# Side-chain changes in a minibinder against a Deinococcus MBL fold metallo-hydrolase

This site on a Deinococcus MBL fold metallo-hydrolase poses a problem of mixed chemistry: a 65-residue minibinder must cover greasy strand surfaces while accommodating loops that carry histidines, acids and exposed backbone. All structures and binding effects here are computed, not measured, and may be mistaken.

Target sequence, possibly a single domain: MPLLAHPLEHPQLTGEVHDLPYPAGRPDLGELVSRAHPKVPADALHAVHPGETVLGWAVVSLPGHTHGQIGVMMDGVLVAADAVIGAADGAHLPRAAYNADHPQAQDTLRRIAGMDLRAVLPGHGGPLSPAQVRRRAERA

Starting binder: QFDFDEDELVFFFSSRYSSFTEKSFKFLEKLYSDKNSKKGLKFLKNSYEYFKKLEAAFLKNLKKQ

The predicted pose of the binder on its target:
């Protein structure tokens, strides 16, 4: 089974490193949680890059939560992963302590808000409208 | 670009396993039900189901700590 990911994500997925984004000042907690993640077999991993297409879905760069985070987009629908979180009151960023690069995550949210989209599908929670994402980006 | 069978493909958005939710997948199924239909949706479904297995294993591993 081919497993596709941005190359920057491969070392954590395979268990070469244990550096998932967890609270600043607690690298011990980040390492513990990272080691709890099941490892992906390295021989099944394949690189995918922003600008490529996978089965009609355009691969887009959405860095910040992790440095190599990507999404996929087709026909104005963006699968945004943890670039954004959905909640009952609208769109959110992950908390700053759980982003690898929080300023980069804020920039990514602003870029998503500027895209011509029909829907944004977050990594957590339900689907978001573009208006909900734009409203959150105005406060970022 | 990629010549993979969509029934065999899994996509990781990041080194975190949570990529999108059942609600988001149901939204996609409804949105594309009336077009040339489920174009490229199987790899997202496979990815979602794969992440659920990894999340369950992750939680099990945390309880052992």
């Amino acid at each position: 089974m081919p497993l596709l990911a941005h190359p920057l994500e491969h070392p954590q997925l395979t268990g070469e490193v244990h550096d998932l984004p967890y609270p600043a000042g607690r690298p011990d907690l980040g390492e513990l949680v990272s080691r709890a993640h099941p490892k992906v077999p390295a021989d099944a991993l394949h690189a995918v890059h922003p600008g490529e297409t996978v089965l009609g879905w355009a691969v887009v760069s959405l860095p910040g939560h992790t440095h190599g985070q990507i999404g996929v987009m087709m026909d104005g629908v963006l699968v945004a992963a943890d670039a954004v979180i959905g909640a009952a009151d609208g769109a959110h960023l992950p908390r700053a302590a759980y982003n690898a690069d929080h300023p980069q995550a804020q920039d990514t949210l602003r870029r998503i808000a500027g895209m011509d989209l029909r829907a944004v599908l977050p990594g957590h929670g339900g689907p978001l409208s573009p208006a909900q994402v734009r409203r959150r980006a105005e406060r970022a | 670009q990629f010549d993979f069978d969509e029934d065999e493909l899994v996509f990781f958005f990041s080194s975190r396993y949570s990529s999108f939710t059942e609600k988001s997948f149901k939204f996609l199924e409804k949105l594309y039900s009336d077009k040339n239909s489920k174009k490229g949706l199987k790899f997202l479904k496979n990815s979602y189901e794969y992440f659920k297995k990894l999340e369950a294993a992750f939680l099990k591993n945390l309880k052992k700590q």

Mutations are always in the binder. Each mutant is made from and compared with the current lead, initially the starting design.

## 1. Positions 12, 15 and 35

Phe12 to Lys, Ser15 to Ala and Lys35 to Tyr together are expected to reduce affinity. On the binder's strand, Lys12 keeps the backbone pairing with target Leu4 but loses target Ala5 and Val40. In the following loop, Ala15 cannot make serine's side-chain hydrogen bond to target Glu9. Loop position 35 has no steady contact either way. A charge among nonpolar residues is a plausible cost.

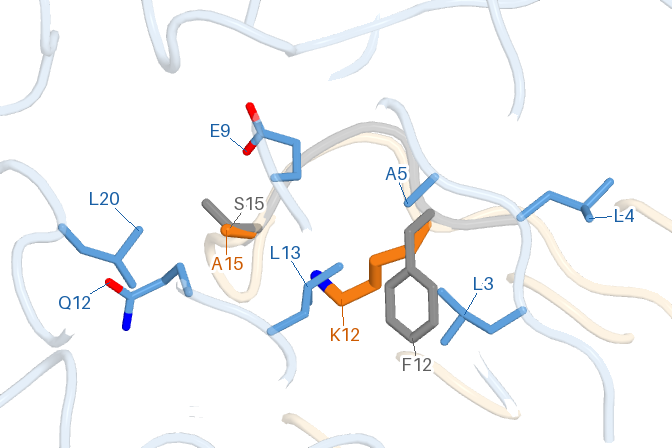
Phe12 to Lys and Ser15 to Ala near target Leu3, Leu4, Glu9 and Leu13, with old side chains gray, new ones orange and target residues blue. Dashes in these pictures mark polar contacts in a single prediction; a bond that most other predictions lack is treated as absent in the text.

## 2. Positions 4 and 16

With Phe4 to Tyr and Arg16 to Glu, both in loops, computed binding holds steady. Tyr4 trades target Pro2 and His46 for Leu4. Glu16 retains a hydrogen bond to target His65 and adds one to Tyr22, perhaps offsetting repulsion from target Asp82. Neither is kept.

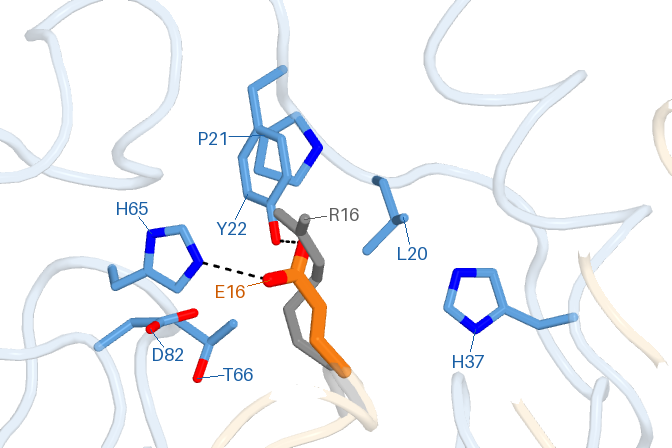
Arg16 to Glu beside target Tyr22, His65 and Asp82.

## 3. Positions 24, 27 and 28

The mutant combining Ser24 to Leu, Phe27 to His and Leu28 to Met underperforms in silico. All lie in the first helix. Leu24 and Met28 broaden their packing, but His27 loses target Ala119 and Leu121, keeping only Pro127. A polar ring may suit this nonpolar patch poorly, though it is not tested alone.

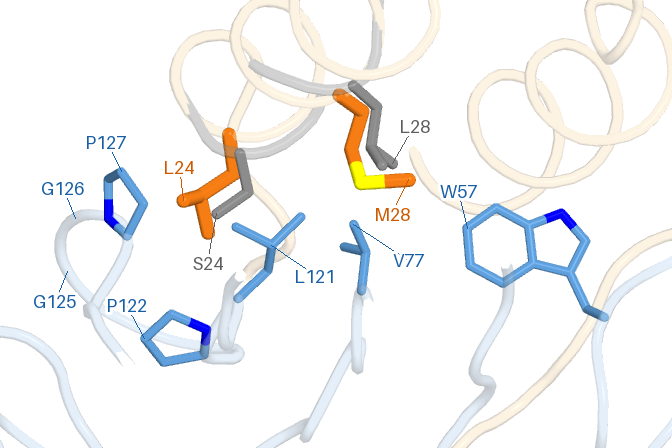
Ser24 to Leu and Leu28 to Met near target Trp57, Leu121 and Pro127.

## 4. Positions 11, 14 and 40

Computed binding goes up with Phe11 to Ile, Ser14 to Gln and Gly40 to Ala, making this the current lead. Ile11, a branched residue suited to strands, keeps target Leu4 and Ile70 while giving up Val48, Val59 and Val72. The longer loop residue Gln14 gains a hydrogen bond to target Asp82. In the second helix, Ala40 adds packing against target Trp57 and Met74. Any of these could contribute.

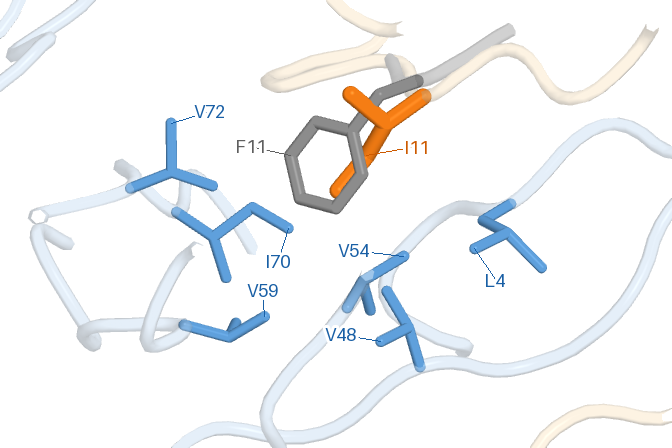
Phe11 to Ile among target Leu4, Val48, Val59, Ile70 and Val72.

## 5. Positions 19 and 24

Ser19 to Glu with Ser24 to Asn is expected to leave affinity much the same. Loop residue 19, previously at the margin, now pairs its backbone with target Gly123, and Asn24 hydrogen-bonds to the backbone of target Pro122 and Gly125. These bonds may merely replace bonds to water. The current lead stands.

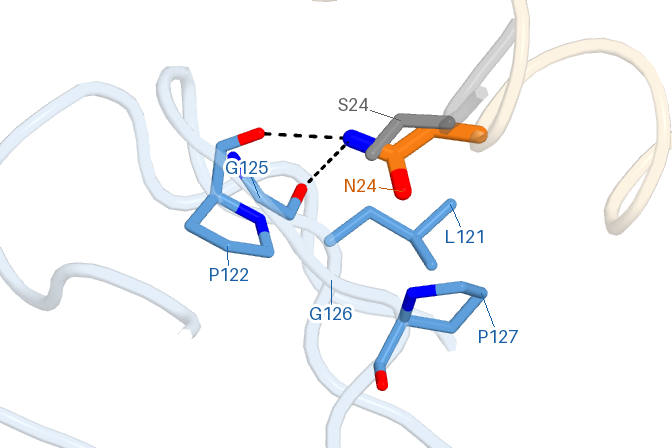
Ser24 to Asn beside target Leu121, Pro122 and Gly125.

## 6. Position 19

Ser19 to Gly performs on a par with the current lead in silico and is not adopted. Both residues only graze the target around Ala81 and Gly123, so there appears to be little to lose.

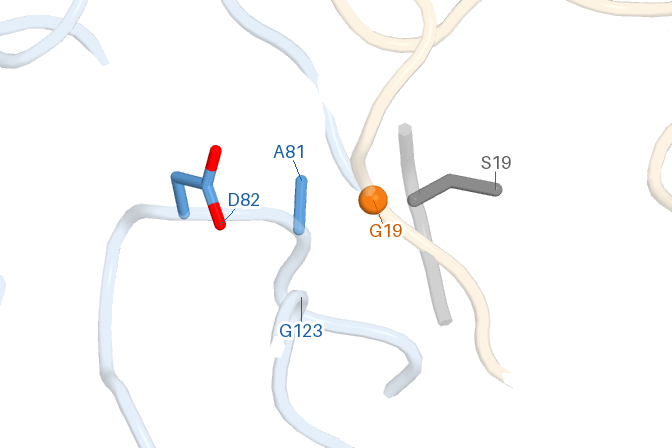
Ser19 to Gly near target Ala81, Asp82 and Gly123.

## 7. Positions 16 and 21

After Arg16 to Ser and Thr21 to His, computed binding goes down. The short Ser16 forfeits hydrogen bonds to target His65 and the Tyr98 backbone. His21, also in a loop, keeps threonine's hold on target His124 and Gly125. Lost reach at 16 is a possible cause, since the longer glutamate was tolerated, but extra bulk at 21 could also matter.

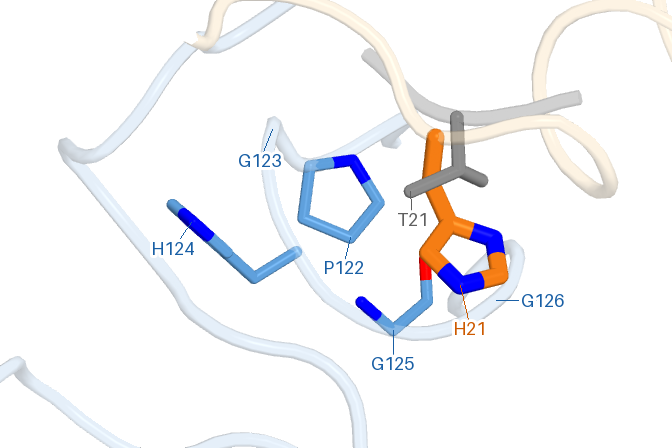
Thr21 to His against target Gly123, His124 and Gly125.

## 8. Position 62

Leu62 to Ile makes no appreciable difference to computed binding. Near the end of the second helix, either isomer rests against target Ala36, so moving the branch reaches nothing new. Leucine stays.

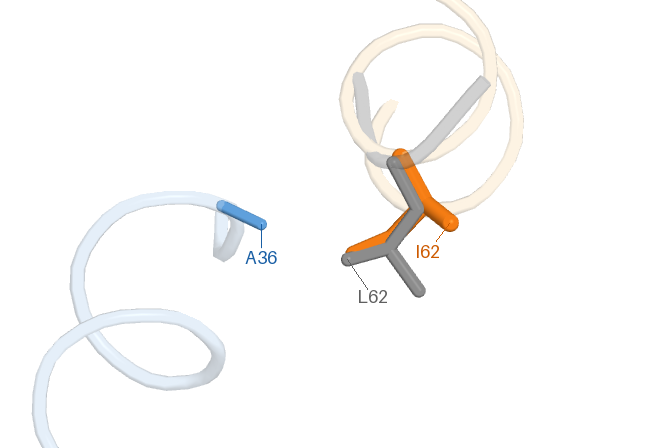
Leu62 to Ile beside target Ala36.

## 9. Position 44

Leu44 to Met is expected to enhance affinity. From the second helix, leucine touches only target Trp57, whereas methionine also reaches Val72. Its longer, flexible chain probably fills this hydrophobic space better. The gain belongs to a single mutation, which enters the current lead.

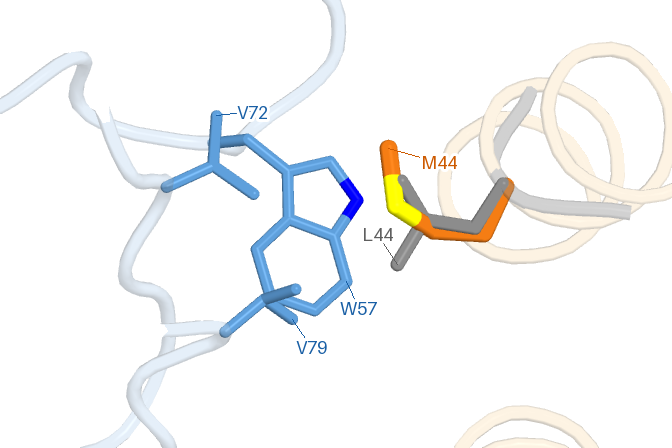
Leu44 to Met with target Trp57, Val72 and Val79.

## 10. Positions 21 and 62

Carrying Thr21 to Ser and Leu62 to Met, this mutant outperforms the current lead in silico and replaces it. Ser21 preserves threonine's contacts and adds a backbone hydrogen bond to target Gly123, perhaps because a smaller residue lets the loops approach. Met62 extends past target Ala36 to Val33, which isoleucine did not reach. Their shares of the gain are unresolved.

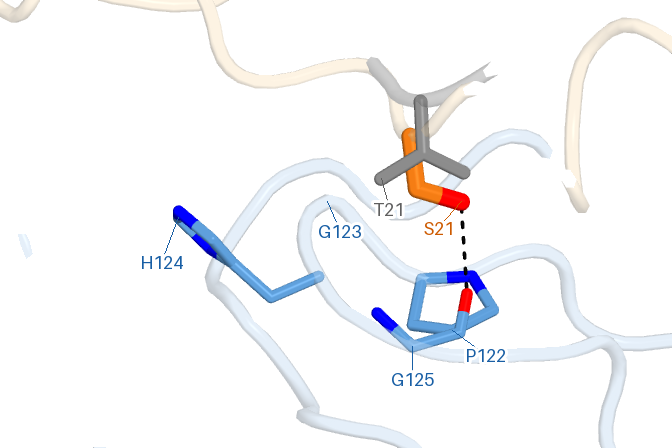
Thr21 to Ser along the target loop from Pro122 to Gly125.

## 11. Positions 9 and 17

Leu9 to Ala and Tyr17 to Phe leave computed binding essentially level, and neither is retained. Of these loop residues, Ala9 largely withdraws from target Pro2 and Leu4, while Phe17 keeps target His37 and adds Pro38. The effects may be small or may cancel.

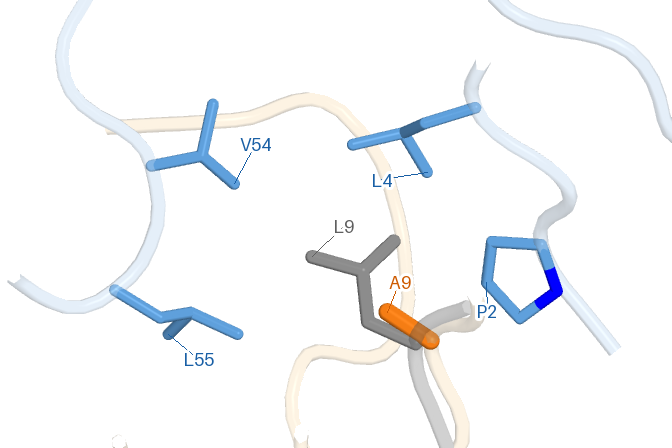
Leu9 to Ala near target Pro2, Leu4 and Leu55.

## 12. Position 32

For Tyr32 to Phe, expected affinity is about unchanged. This loop residue loses its hydrogen bond to the backbone of target Met74, but still packs against Trp57 and Met74 and picks up Val77. The ring seems more important than the hydroxyl. Tyrosine remains.

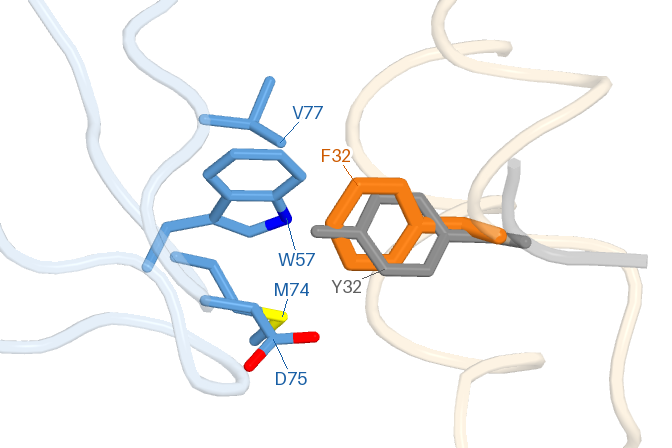
Tyr32 to Phe beside target Trp57, Met74 and Val77.

## 13. Positions 5 and 11

With Asp5 to Ile and Ile11 to Phe, computed binding goes down sharply. Loop residue Asp5 only brushes target Pro2, and Ile5 has no steady partner. Phe11 regains target Val48, Val59 and Val72, so the contacts do not explain the drop. An exposed isoleucine, or crowding between binder Phe11 and Met44, which both touch target Val72, might be responsible.

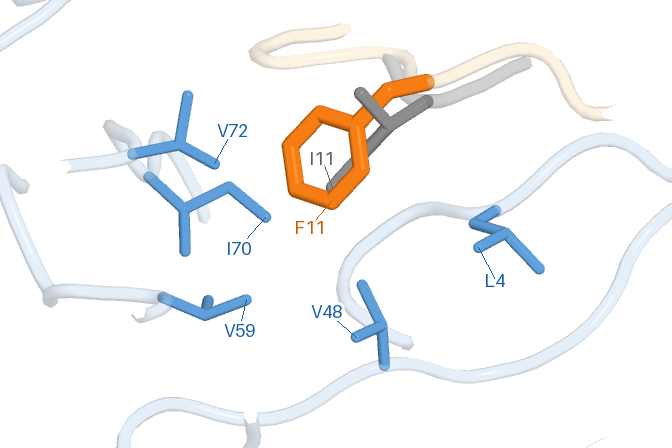
Ile11 to Phe among target Leu4, Val48, Val59, Ile70 and Val72.

## 14. Positions 10, 20 and 32

Val10 to Thr, Phe20 to Lys and Tyr32 to Glu are together expected to reduce affinity greatly. Thr10 maintains the strand pairing but loses target Leu3. Loop residue Lys20 leaves target Val79, gaining only a backbone bond to Gly125, and Glu32 abandons target Trp57 and Met74. Binder Phe13 and Gln14 also lose their hydrogen bonds to target Ile70 and Asp82. Stripping nonpolar cover from several patches likely accounts for the decline.

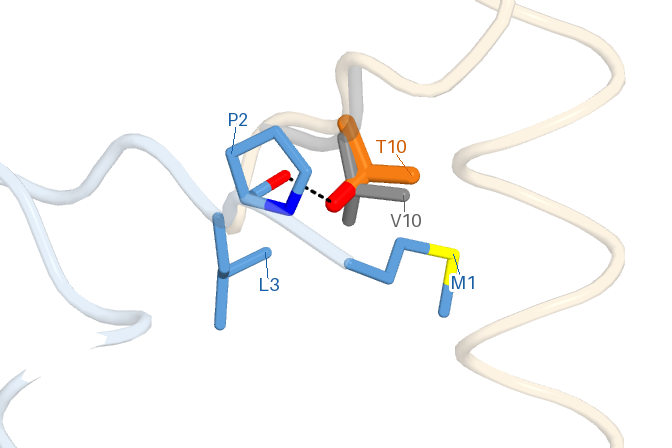
Val10 to Thr beside target Met1, Pro2 and Leu3.

## 15. Positions 12 and 15

Phe12 to Ile plus Ser15 to Gly roughly matches the current lead in silico and is set aside. Ile12 keeps target Leu3 and Leu13 but loses Val40, and Gly15 retains only the backbone bond to target Glu9. Similar losses accompany mutant 1, suggesting that its problem is more the lysine's charge, although the background and the other mutations differ.

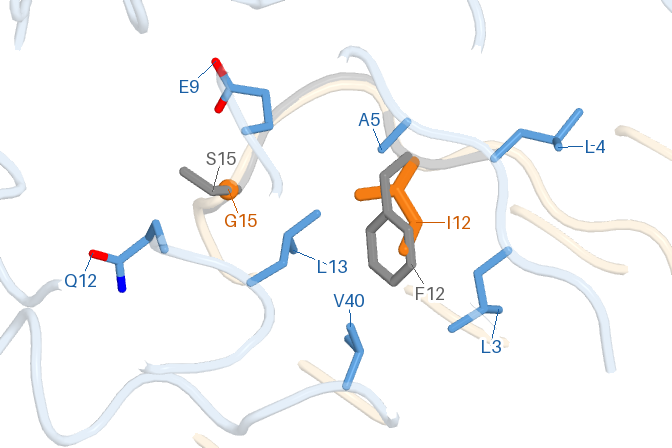
Phe12 to Ile and Ser15 to Gly near target Leu3, Glu9, Leu13 and Val40.

## 16. Positions 4 and 16

Phe4 to Tyr and Arg16 to Glu, now made in the current lead, again leave computed binding about where it was. Tyr4 keeps target Pro2 but loses Leu4 and His46. Glu16 swaps arginine's hydrogen bond to the backbone of target Pro21 for one to Tyr22, suggesting that either charge can find a partner here. Neither mutation is carried forward.

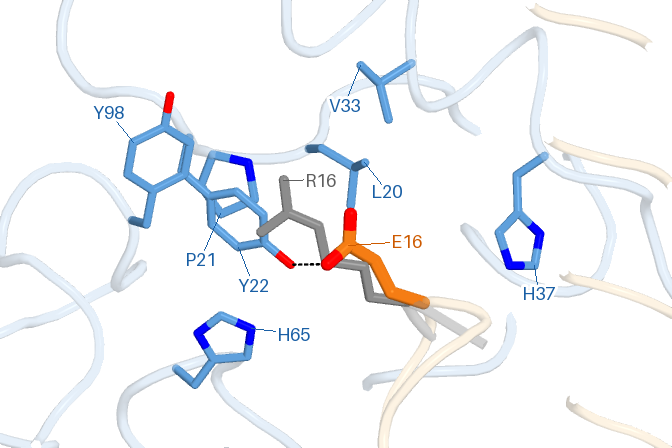
Arg16 to Glu near target Leu20, Pro21 and Tyr22.

## The resulting design

The best design is mutant 10, which carries Ile11, Gln14, Ser21, Ala40, Met44 and Met62. It far outperforms the starting design in silico, and its interface is predicted with confidence.

Final binder: QFDFDEDELVIFFQSRYSSFSEKSFKFLEKLYSDKNSKKALKFMKNSYEYFKKLEAAFLKNMKKQ

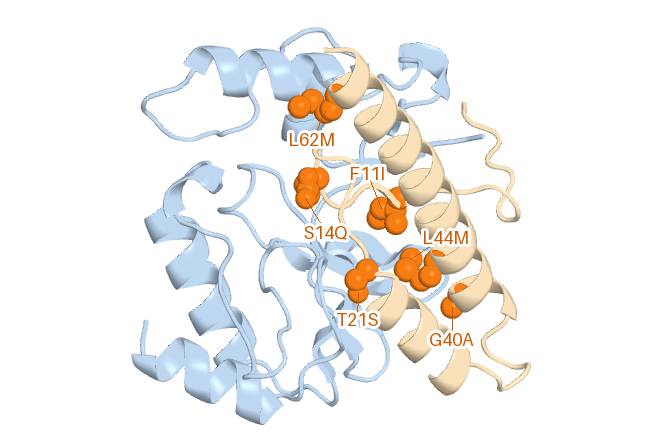
The whole final complex, with the target pale blue, the binder pale orange and side chains that differ from the start as orange spheres.

## What the target wants

The predictions favor a nonpolar strand at binder positions 10 to 12, paired with the backbone of target Pro2 and Leu4 and followed by Phe13 against target Ile70. They favor hydrophobic rings at binder positions 20, 27 and 32, covering target Val79, Leu121 and Trp57 respectively. The clearest single gain comes from binder Met44 reaching target Val72. With less certainty, because they arrive alongside other mutations, binder Ile11, Ala40 and Met62 suit the nonpolar patches, Gln14 suits target Asp82, and a small Ser21 suits the target loop around Gly123.

Binder positions 4, 9, 15, 17 and 19 appear more forgiving, and position 16 accepts a long polar residue of either charge. The predictions argue against charged or polar replacements at binder positions 12, 20, 27 and 32, and against combining Ile5 with Phe11, although these warnings all rest on combined mutations. Extra contacts alone do not ensure better computed binding.